Researcher: The target is the thiamine biosynthesis protein ThiS from a Candidatus Rokubacteria bacterium: MRIKVNSREHEFPPGSSLARVVELVRETHKNDPVTRALIERTGFDHLTFIYNSRIVRPHEYESIELEDGDEIRWMRPYAGG

The starting antibody Fv is: VH: QVQLKQSGPGLVQPSQSLSITCTVSGFSLTDYSVHWVRQSPGKGLEWLGVILYFGIPFYNTPFTSRLSINKDNSKSQVFFKMNSLQSNDTAIYYCAREGPFLDGGLDYWGQGTLVTVSA VL: DILLTQSPVILSVSPGERVSFSCRASQSIEDFLHWYQQRTNGSPRLLIKYADTLASGIPSRFSGSGSGTDFTLSINSVESEDIADYYCQQDFSSPPTFGAGTKLELK

Co-folded model of the target and the binder:
Amino acid sequence: MRIKVNSREHEFPPGSSLARVVELVRETHKNDPVTRALIERTGFDHLTFIYNSRIVRPHEYESIELEDGDEIRWMRPYAGG
Amino acid sequence: QVQLKQSGPGLVQPSQSLSITCTVSGFSLTDYSVHWVRQSPGKGLEWLGVILYFGIPFYNTPFTSRLSINKDNSKSQVFFKMNSLQSNDTAIYYCAREGPFLDGGLDYWGQGTLVTVSA
Amino acid sequence: DILLTQSPVILSVSPGERVSFSCRASQSIEDFLHWYQQRTNGSPRLLIKYADTLASGIPSRFSGSGSGTDFTLSINSVESEDIADYYCQQDFSSPPTFGAGTKLELK
Repeated sequence: MRIKVNSREHEFPPGSSLARVVELVRETHKNDPVTRALIERTGFDHLTFIYNSRIVRPHEYESIELEDGDEIRWMRPYAGG
Repeated sequence: QVQLKQSGPGLVQPSQSLSITCTVSGFSLTDYSVHWVRQSPGKGLEWLGVILYFGIPFYNTPFTSRLSINKDNSKSQVFFKMNSLQSNDTAIYYCAREGPFLDGGLDYWGQGTLVTVSA
Repeated sequence: DILLTQSPVILSVSPGERVSFSCRASQSIEDFLHWYQQRTNGSPRLLIKYADTLASGIPSRFSGSGSGTDFTLSINSVESEDIADYYCQQDFSSPPTFGAGTKLELK
């Protein structure tokens, strides 16, 4: 199953949830100084995920089953709003 | 109109401190993070740090011991302070706004503050 | 830190020509690549965000492409007001970093 994450294609097993993409992004950035400091100071990395143009909340990550061709964007915690 | 206006140019003696105020208009500091970037002939454009919209600052590693970024949301001001300046700190210093949610990039910049550290 | 390498250092073109600027990242930055224009004595101006999206108010003669490590900024018909330095910047990981720039000059 091919999923686009910030304009790059990734392969995920059929039946994967959005949580698998969230885990991938978090693993990629686990040693990023800003990410580490935010987790230490606030308990949260403040990353935002957009599923097919819709902002999703953490409680939805496990419940959203990905489909072939889905598009995910993730944003660093620089903009509010 | 979105604007970021910086305090004027400065001549700094070695080991002294630099203070720059970035006064913003057309947006709220509670909604947008503000970054600091300097530009010098030796190192080009160099990211110094950010103060996040919710008030937490972060600094580039070489500057953590001597850089402080604070803000006053009600006055629409961001404060940049760097201690122990040396001649290689001579640069133009900019404040710049992070773009709105989903847009990204540093979409509006201050006019720059030229800082000269005497040799 | 992620290194961004811009080439060439200088581009000399005639008005009306198409020009392209290269930016290469030392590792994948996905599409977290932004382009800036800086005119003499001016502040940087955001042109392209996320590799290929025009920033607000930027003329359509500007375009961007690429993802991963290889990125291109293009001007499809250069105008005299486009004389400037052009910089790429990544914010995929901390610290954000900039390329050394490409100078555009007219013949």

Modeller: All structures and outcomes here are computed predictions, untested by experiment.

Researcher: Numbering sequentially along each chain, heavy (HC) and light (LC), what does HC S33I with LC F92W do to binding?

Modeller: Predicted binding becomes far weaker. In the parent sequence, HC S33 hydrogen-bonds to the backbone of target Y78, while LC F92 lies against target T28, H29 and W74. Both swaps add bulk and may crowd these sites, but the candidate cannot be placed reliably, and neither swap can be singled out.

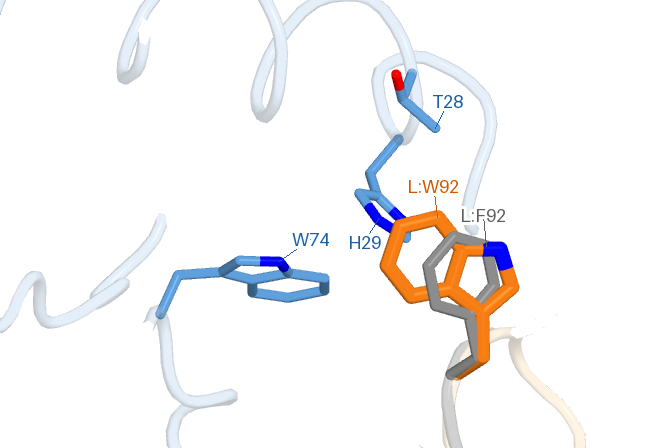
LC F92W is overlaid on the parent pose, with the old side chain gray, the new one orange and target T28, H29 and W74 blue. Only one of the repeated predictions is pictured each time, with dashes for its possible hydrogen bonds; some don't hold up in repeat predictions, and the text doesn't count them.

Researcher: Would HC F54R with LC S28K/S94L bind less well than the parent sequence?

Modeller: Yes, far less well in the prediction, with no dependable pose. HC F54 normally touches target L38 and H46, LC S28 hydrogen-bonds to target R8, and LC S94 to target D32 and R76. Losing the ring and hydroxyls could hurt, as could placing lysine near an arginine.

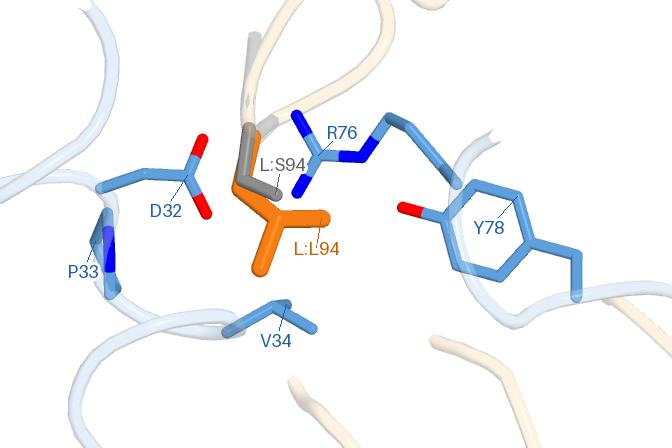
LC S94L is overlaid on the parent pose near target D32, V34 and R76.

Researcher: Does HC D31N/F54S with LC E30P gain or lose affinity?

Modeller: It loses a great deal of predicted affinity. Serine removes the HC F54 ring from target L38 and H46, and proline may disrupt the hydrogen bond from LC E30 to target W74. HC D31 bonds to target G80 through its backbone, which asparagine could also do. The new contacts are uncertain.

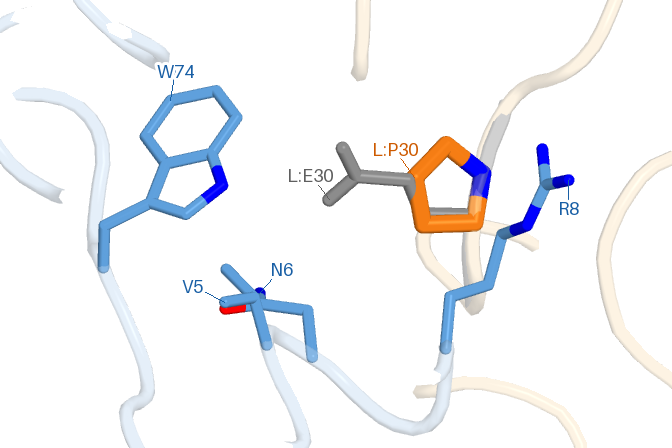
LC E30P is overlaid on the parent pose near target R8 and W74.

Researcher: Is LC Y50E a stronger binder, a weaker one, or no change?

Modeller: Essentially no change is predicted, so tyrosine stays. Its contact with target M75 gives way to a glancing approach of glutamate to target R73, suggesting that this CDR-L2 ring contributes little.

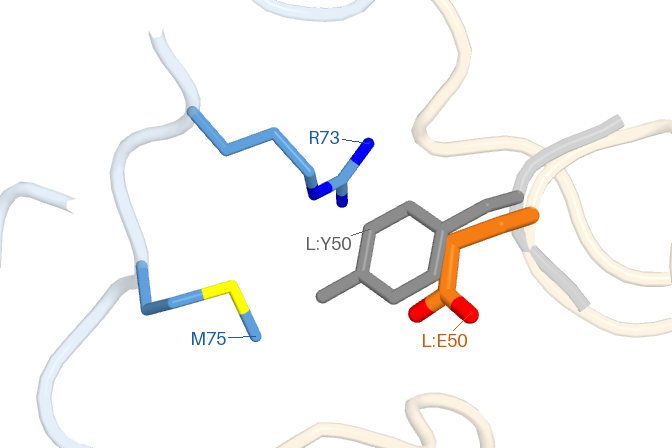
LC Y50E appears with target R73 and M75.

Researcher: What consequence does HC S33R have for binding?

Modeller: Modelled binding becomes much weaker. The small CDR-H1 serine sits against target Y78 and bonds to its backbone. Arginine probably cannot fit there, although no trustworthy pose emerges to confirm a clash.

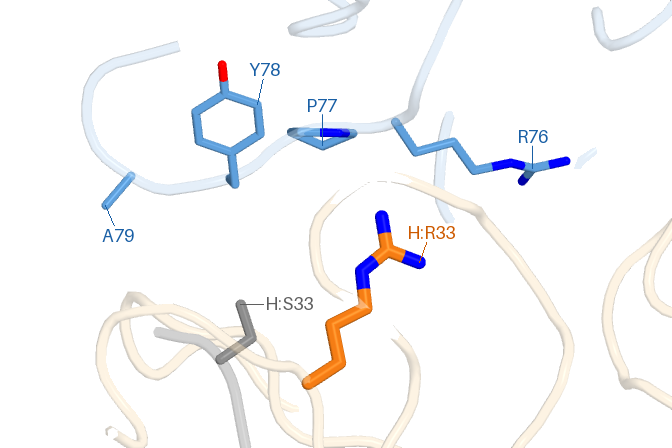
HC S33R appears with target P77, Y78 and A79.

Researcher: Would HC F101W with LC D31I/S94D bind less well?

Modeller: Yes, it is predicted to bind far less well, and its placement is unresolved. Tryptophan enlarges a ring that rests on target T48, I55 and A79. Isoleucine cannot keep the LC D31 salt bridge to target R73, and LC S94D puts an acid where serine bonds to target D32. Any of these could contribute.

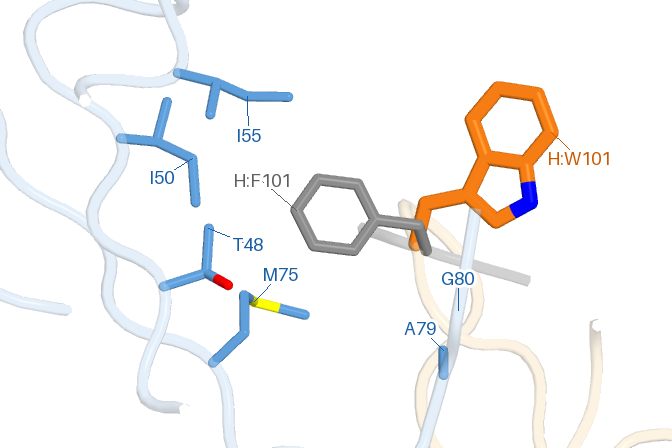
HC F101W is overlaid on the parent pose near target T48, I55 and A79.

Researcher: Explain whether HC E98F gains or loses affinity.

Modeller: It gains predicted affinity and becomes the parent sequence. Both side chains at this CDR-H3 position touch target Y78 and A79, but phenylalanine probably suits that ring and methyl group better than a charge does. Elsewhere, LC P96 now meets target Y78, while LC E30 leaves target R8.

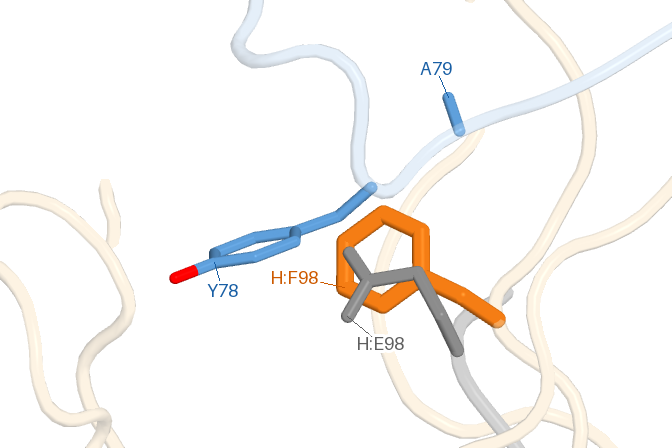
HC E98F appears with target Y78 and A79.

Researcher: Sort HC S33I/Y53V with LC D31Y: stronger, weaker or unchanged?

Modeller: Much weaker, by prediction, with no reliable pose. The swaps remove the HC S33 hydroxyl beside target Y78, the HC Y53 ring against target G80 and the LC D31 charge paired with target R73. The result fits a need for serine at HC 33 without isolating it.

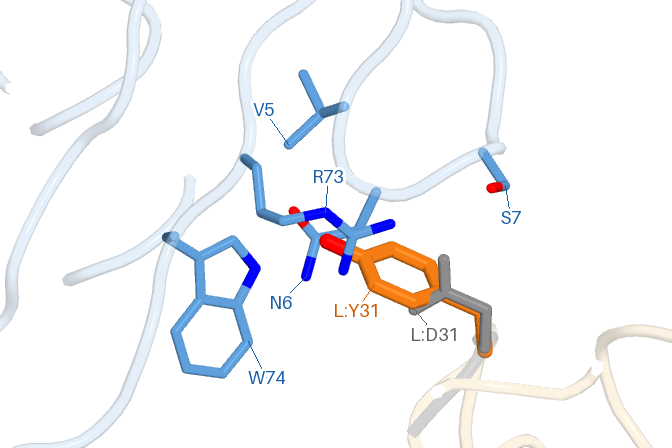
LC D31Y is overlaid on the parent pose near target N6, S7 and R73.

Researcher: How does HC Y53I affect binding?

Modeller: Computed binding becomes weaker. The CDR-H2 tyrosine rests on target G80, whereas isoleucine finds no lasting contact. HC S33 also loses its packing against target Y78, and HC F54 against target P77. A flat ring may fit beside the target's tail better than a branched side chain.

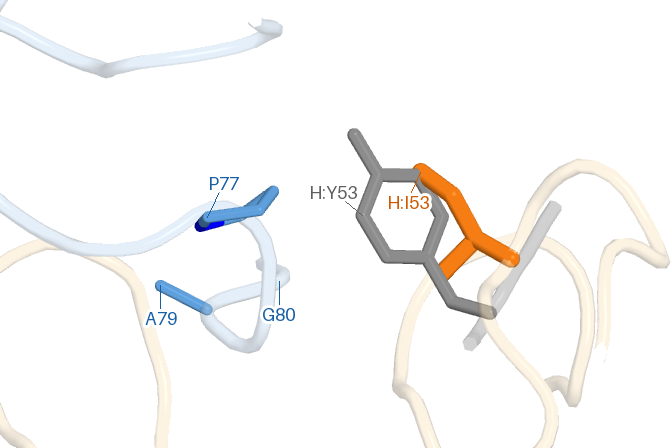
HC Y53I appears with target P77, A79 and G80.

Researcher: Would LC S93Y bind less well than the parent sequence?

Modeller: No, about as well in the prediction, and the swap is not kept. The CDR-L3 serine only grazes target D32 and R76, while tyrosine reaches target H29. LC F92 gains contact with target T28, but HC S33 loses packing against target Y78, perhaps offsetting that.

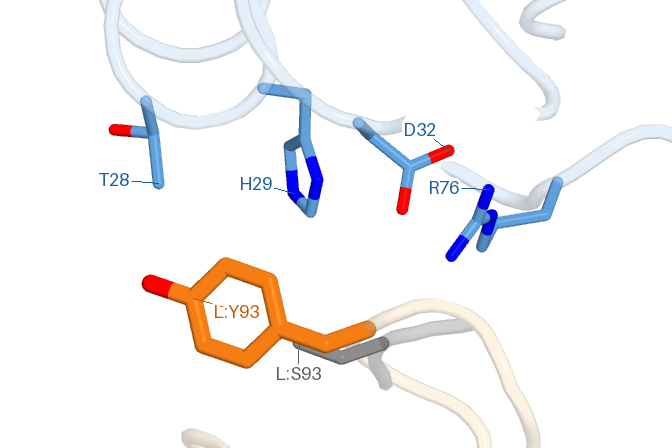
LC S93Y appears with target T28, H29, D32 and R76.

Researcher: Does HC Y53D with LC D31Y gain or lose affinity?

Modeller: It loses predicted affinity. Aspartate at HC 53 gives up the contact with target G80. Tyrosine at LC 31 bonds to target N6 and touches target R73, but forfeits the salt bridge and the hydrogen bond to target S7. Gains elsewhere, including a backbone bond from HC G99 to target G80, apparently do not compensate.

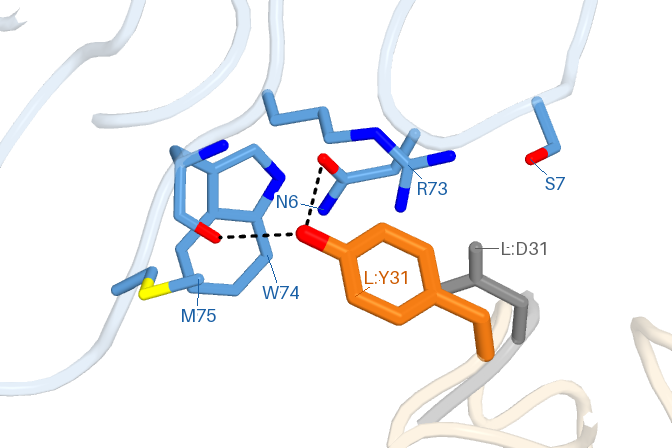
LC D31Y appears with target N6, S7 and R73.

Researcher: Where does LC E30D fall: stronger, weaker or no change?

Modeller: It is a stronger predicted binder and is carried forward. In the parent sequence, this CDR-L1 glutamate only brushes target V5, N6 and W74. Aspartate forms a salt bridge with target R8, so the shorter side chain seems to position the same charge better.

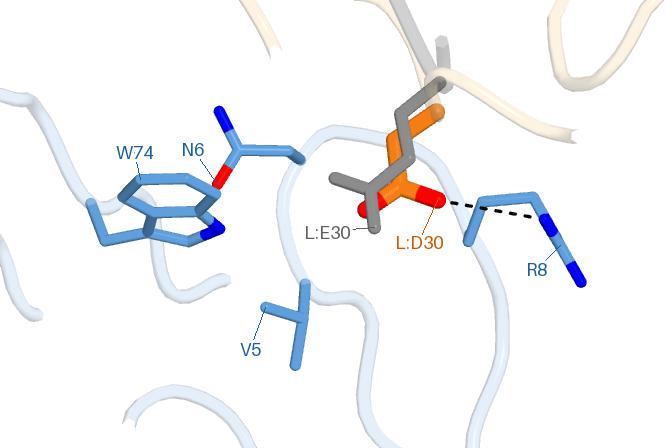
LC E30D appears with target N6, R8 and W74.

Researcher: What does HC Y53H/P57A/L102F do to binding?

Modeller: Predicted binding becomes stronger, and all three swaps join the parent sequence. At HC 102, leucine touches only target I50, while phenylalanine also covers target S53 and I55. HC G99 and F101 gain backbone bonds to target G80. Histidine at HC 53 gives up tyrosine's packing on target A79 through G81, and HC 57 hardly meets target R41 either way. The wider hydrophobic contact is a plausible cause, but is not isolated.

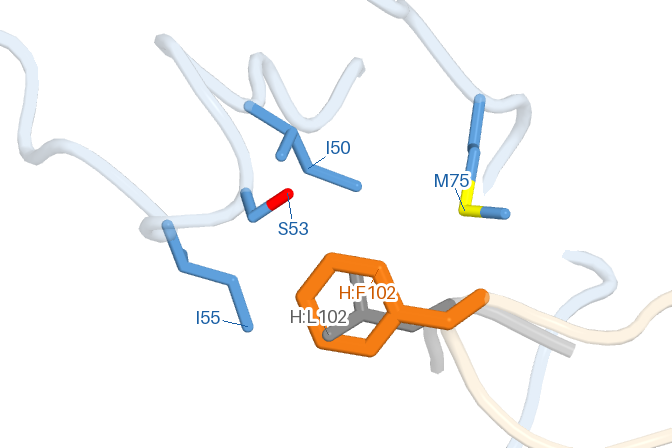
HC L102F appears with target I50, S53 and I55.

Researcher: Would HC I56Y bind less well?

Modeller: No, it is expected to bind about as well, and isoleucine stays. Tyrosine keeps the contact with target R41 and adds target T42, but extra coverage of this helix brings no evident benefit.

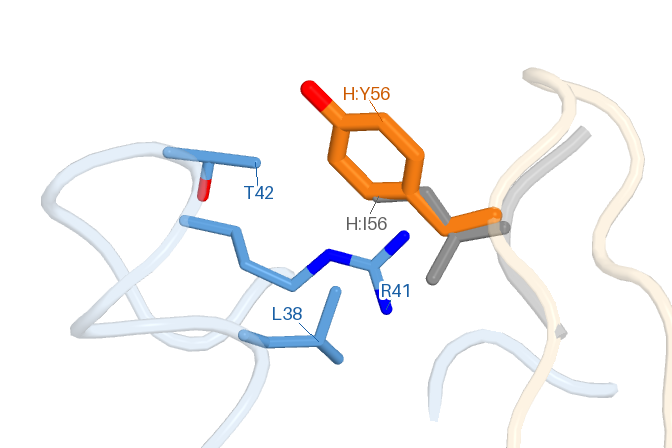
HC I56Y appears with target L38, R41 and T42.

Researcher: Does HC D31T with LC D31L/F92Q gain or lose affinity?

Modeller: It loses heavily in predicted affinity. HC T31 lacks the parent's backbone bond to target G81. LC L31 still touches target N6 and S7, but without the hydrogen bond or the salt bridge to target R73. LC Q92 keeps the backbone bond to target R76 yet loses the packing against target H29 and W74. These losses may add up.

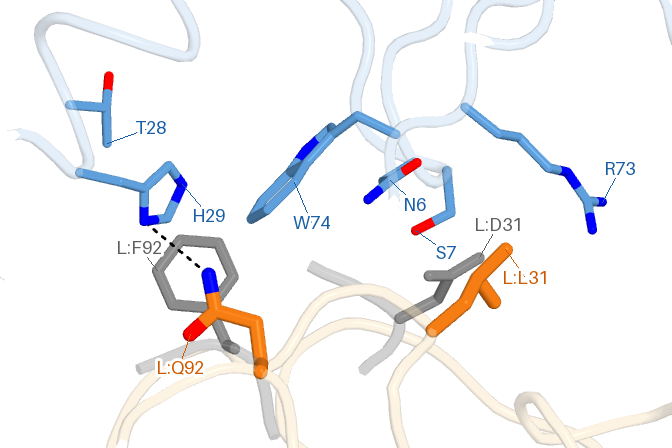
LC D31L/F92Q appears with target S7, H29, R73 and W74.

Researcher: On the current parent sequence, is LC S93Y stronger, weaker or unchanged?

Modeller: Weaker, as modelled, so serine stays. Tyrosine again reaches target H29, but now LC S94 loses packing against target V34, HC L52 against target P77 and HC F101 against target G80. New hydrogen bonds also appear, so the contacts do not fully explain the drop. A swap's effect can depend on its background.

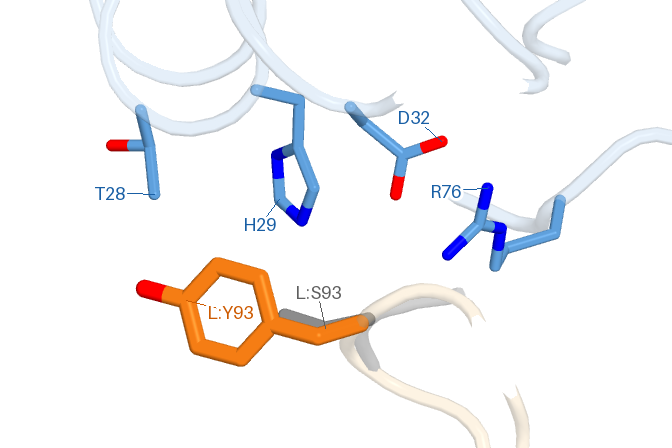
LC S93Y is shown near target T28, H29, D32 and R76.

Researcher: What consequence does HC F101I with LC P96L have?

Modeller: Predicted binding becomes stronger, and both swaps are kept. Isoleucine preserves the contacts with target T48, I55, M75 and A79 and the backbone bond to target G80. Leucine at LC 96 reaches target Y78, where the parent's proline has no stable contact. It may complete the pocket around that ring, though either swap could supply the gain.

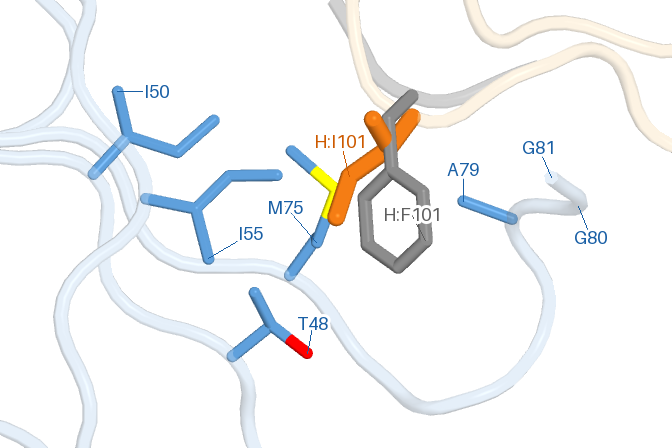
HC F101I appears with target T48, I55, M75 and A79.

Researcher: Which design is best overall?

Modeller: The one carrying HC Y53H/P57A/E98F/F101I/L102F and LC E30D/P96L, predicted to bind far better than the start: VH: QVQLKQSGPGLVQPSQSLSITCTVSGFSLTDYSVHWVRQSPGKGLEWLGVILHFGIAFYNTPFTSRLSINKDNSKSQVFFKMNSLQSNDTAIYYCARFGPIFDGGLDYWGQGTLVTVSA VL: DILLTQSPVILSVSPGERVSFSCRASQSIDDFLHWYQQRTNGSPRLLIKYADTLASGIPSRFSGSGSGTDFTLSINSVESEDIADYYCQQDFSSPLTFGAGTKLELK

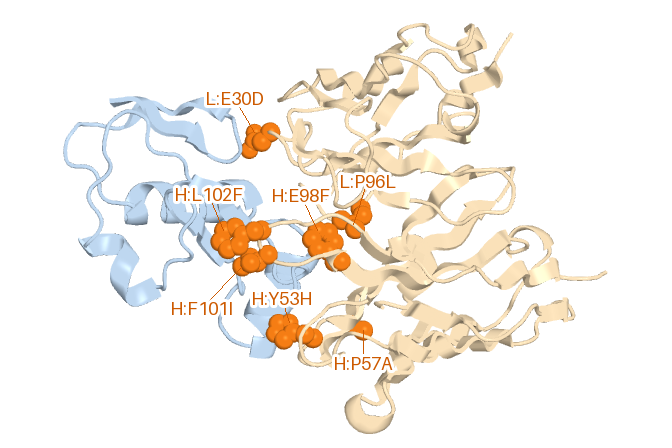
The final complex shows the target in pale blue and the binder in pale orange, with side chains changed from the start as orange spheres.

Researcher: What does this target want from a binder?

Modeller: The predictions favor a largely nonpolar pocket around target Y78, built from HC H35, V50, L52 and F98 with LC L96, and a small serine at HC 33 bonding to that tyrosine's backbone. They favor hydrophobic side chains at HC 101 and 102 over target I50, I55 and M75, with backbone hydrogen bonds holding the target's terminal glycines. Aspartates at LC 30 and 31 pair with target R8 and R73. The best design also retains HC F54 and F58 against target L38, LC F92 against target H29 and W74, and LC S94 bonded to target D32.

They disfavor bulk at HC 33, isoleucine at HC 53 and, depending on background, tyrosine at LC 93. Combinations that strip the LC 31 charge, the LC 94 hydroxyl or the rings at HC 54 and LC 92 also fare poorly, though the cost of each alone is unknown.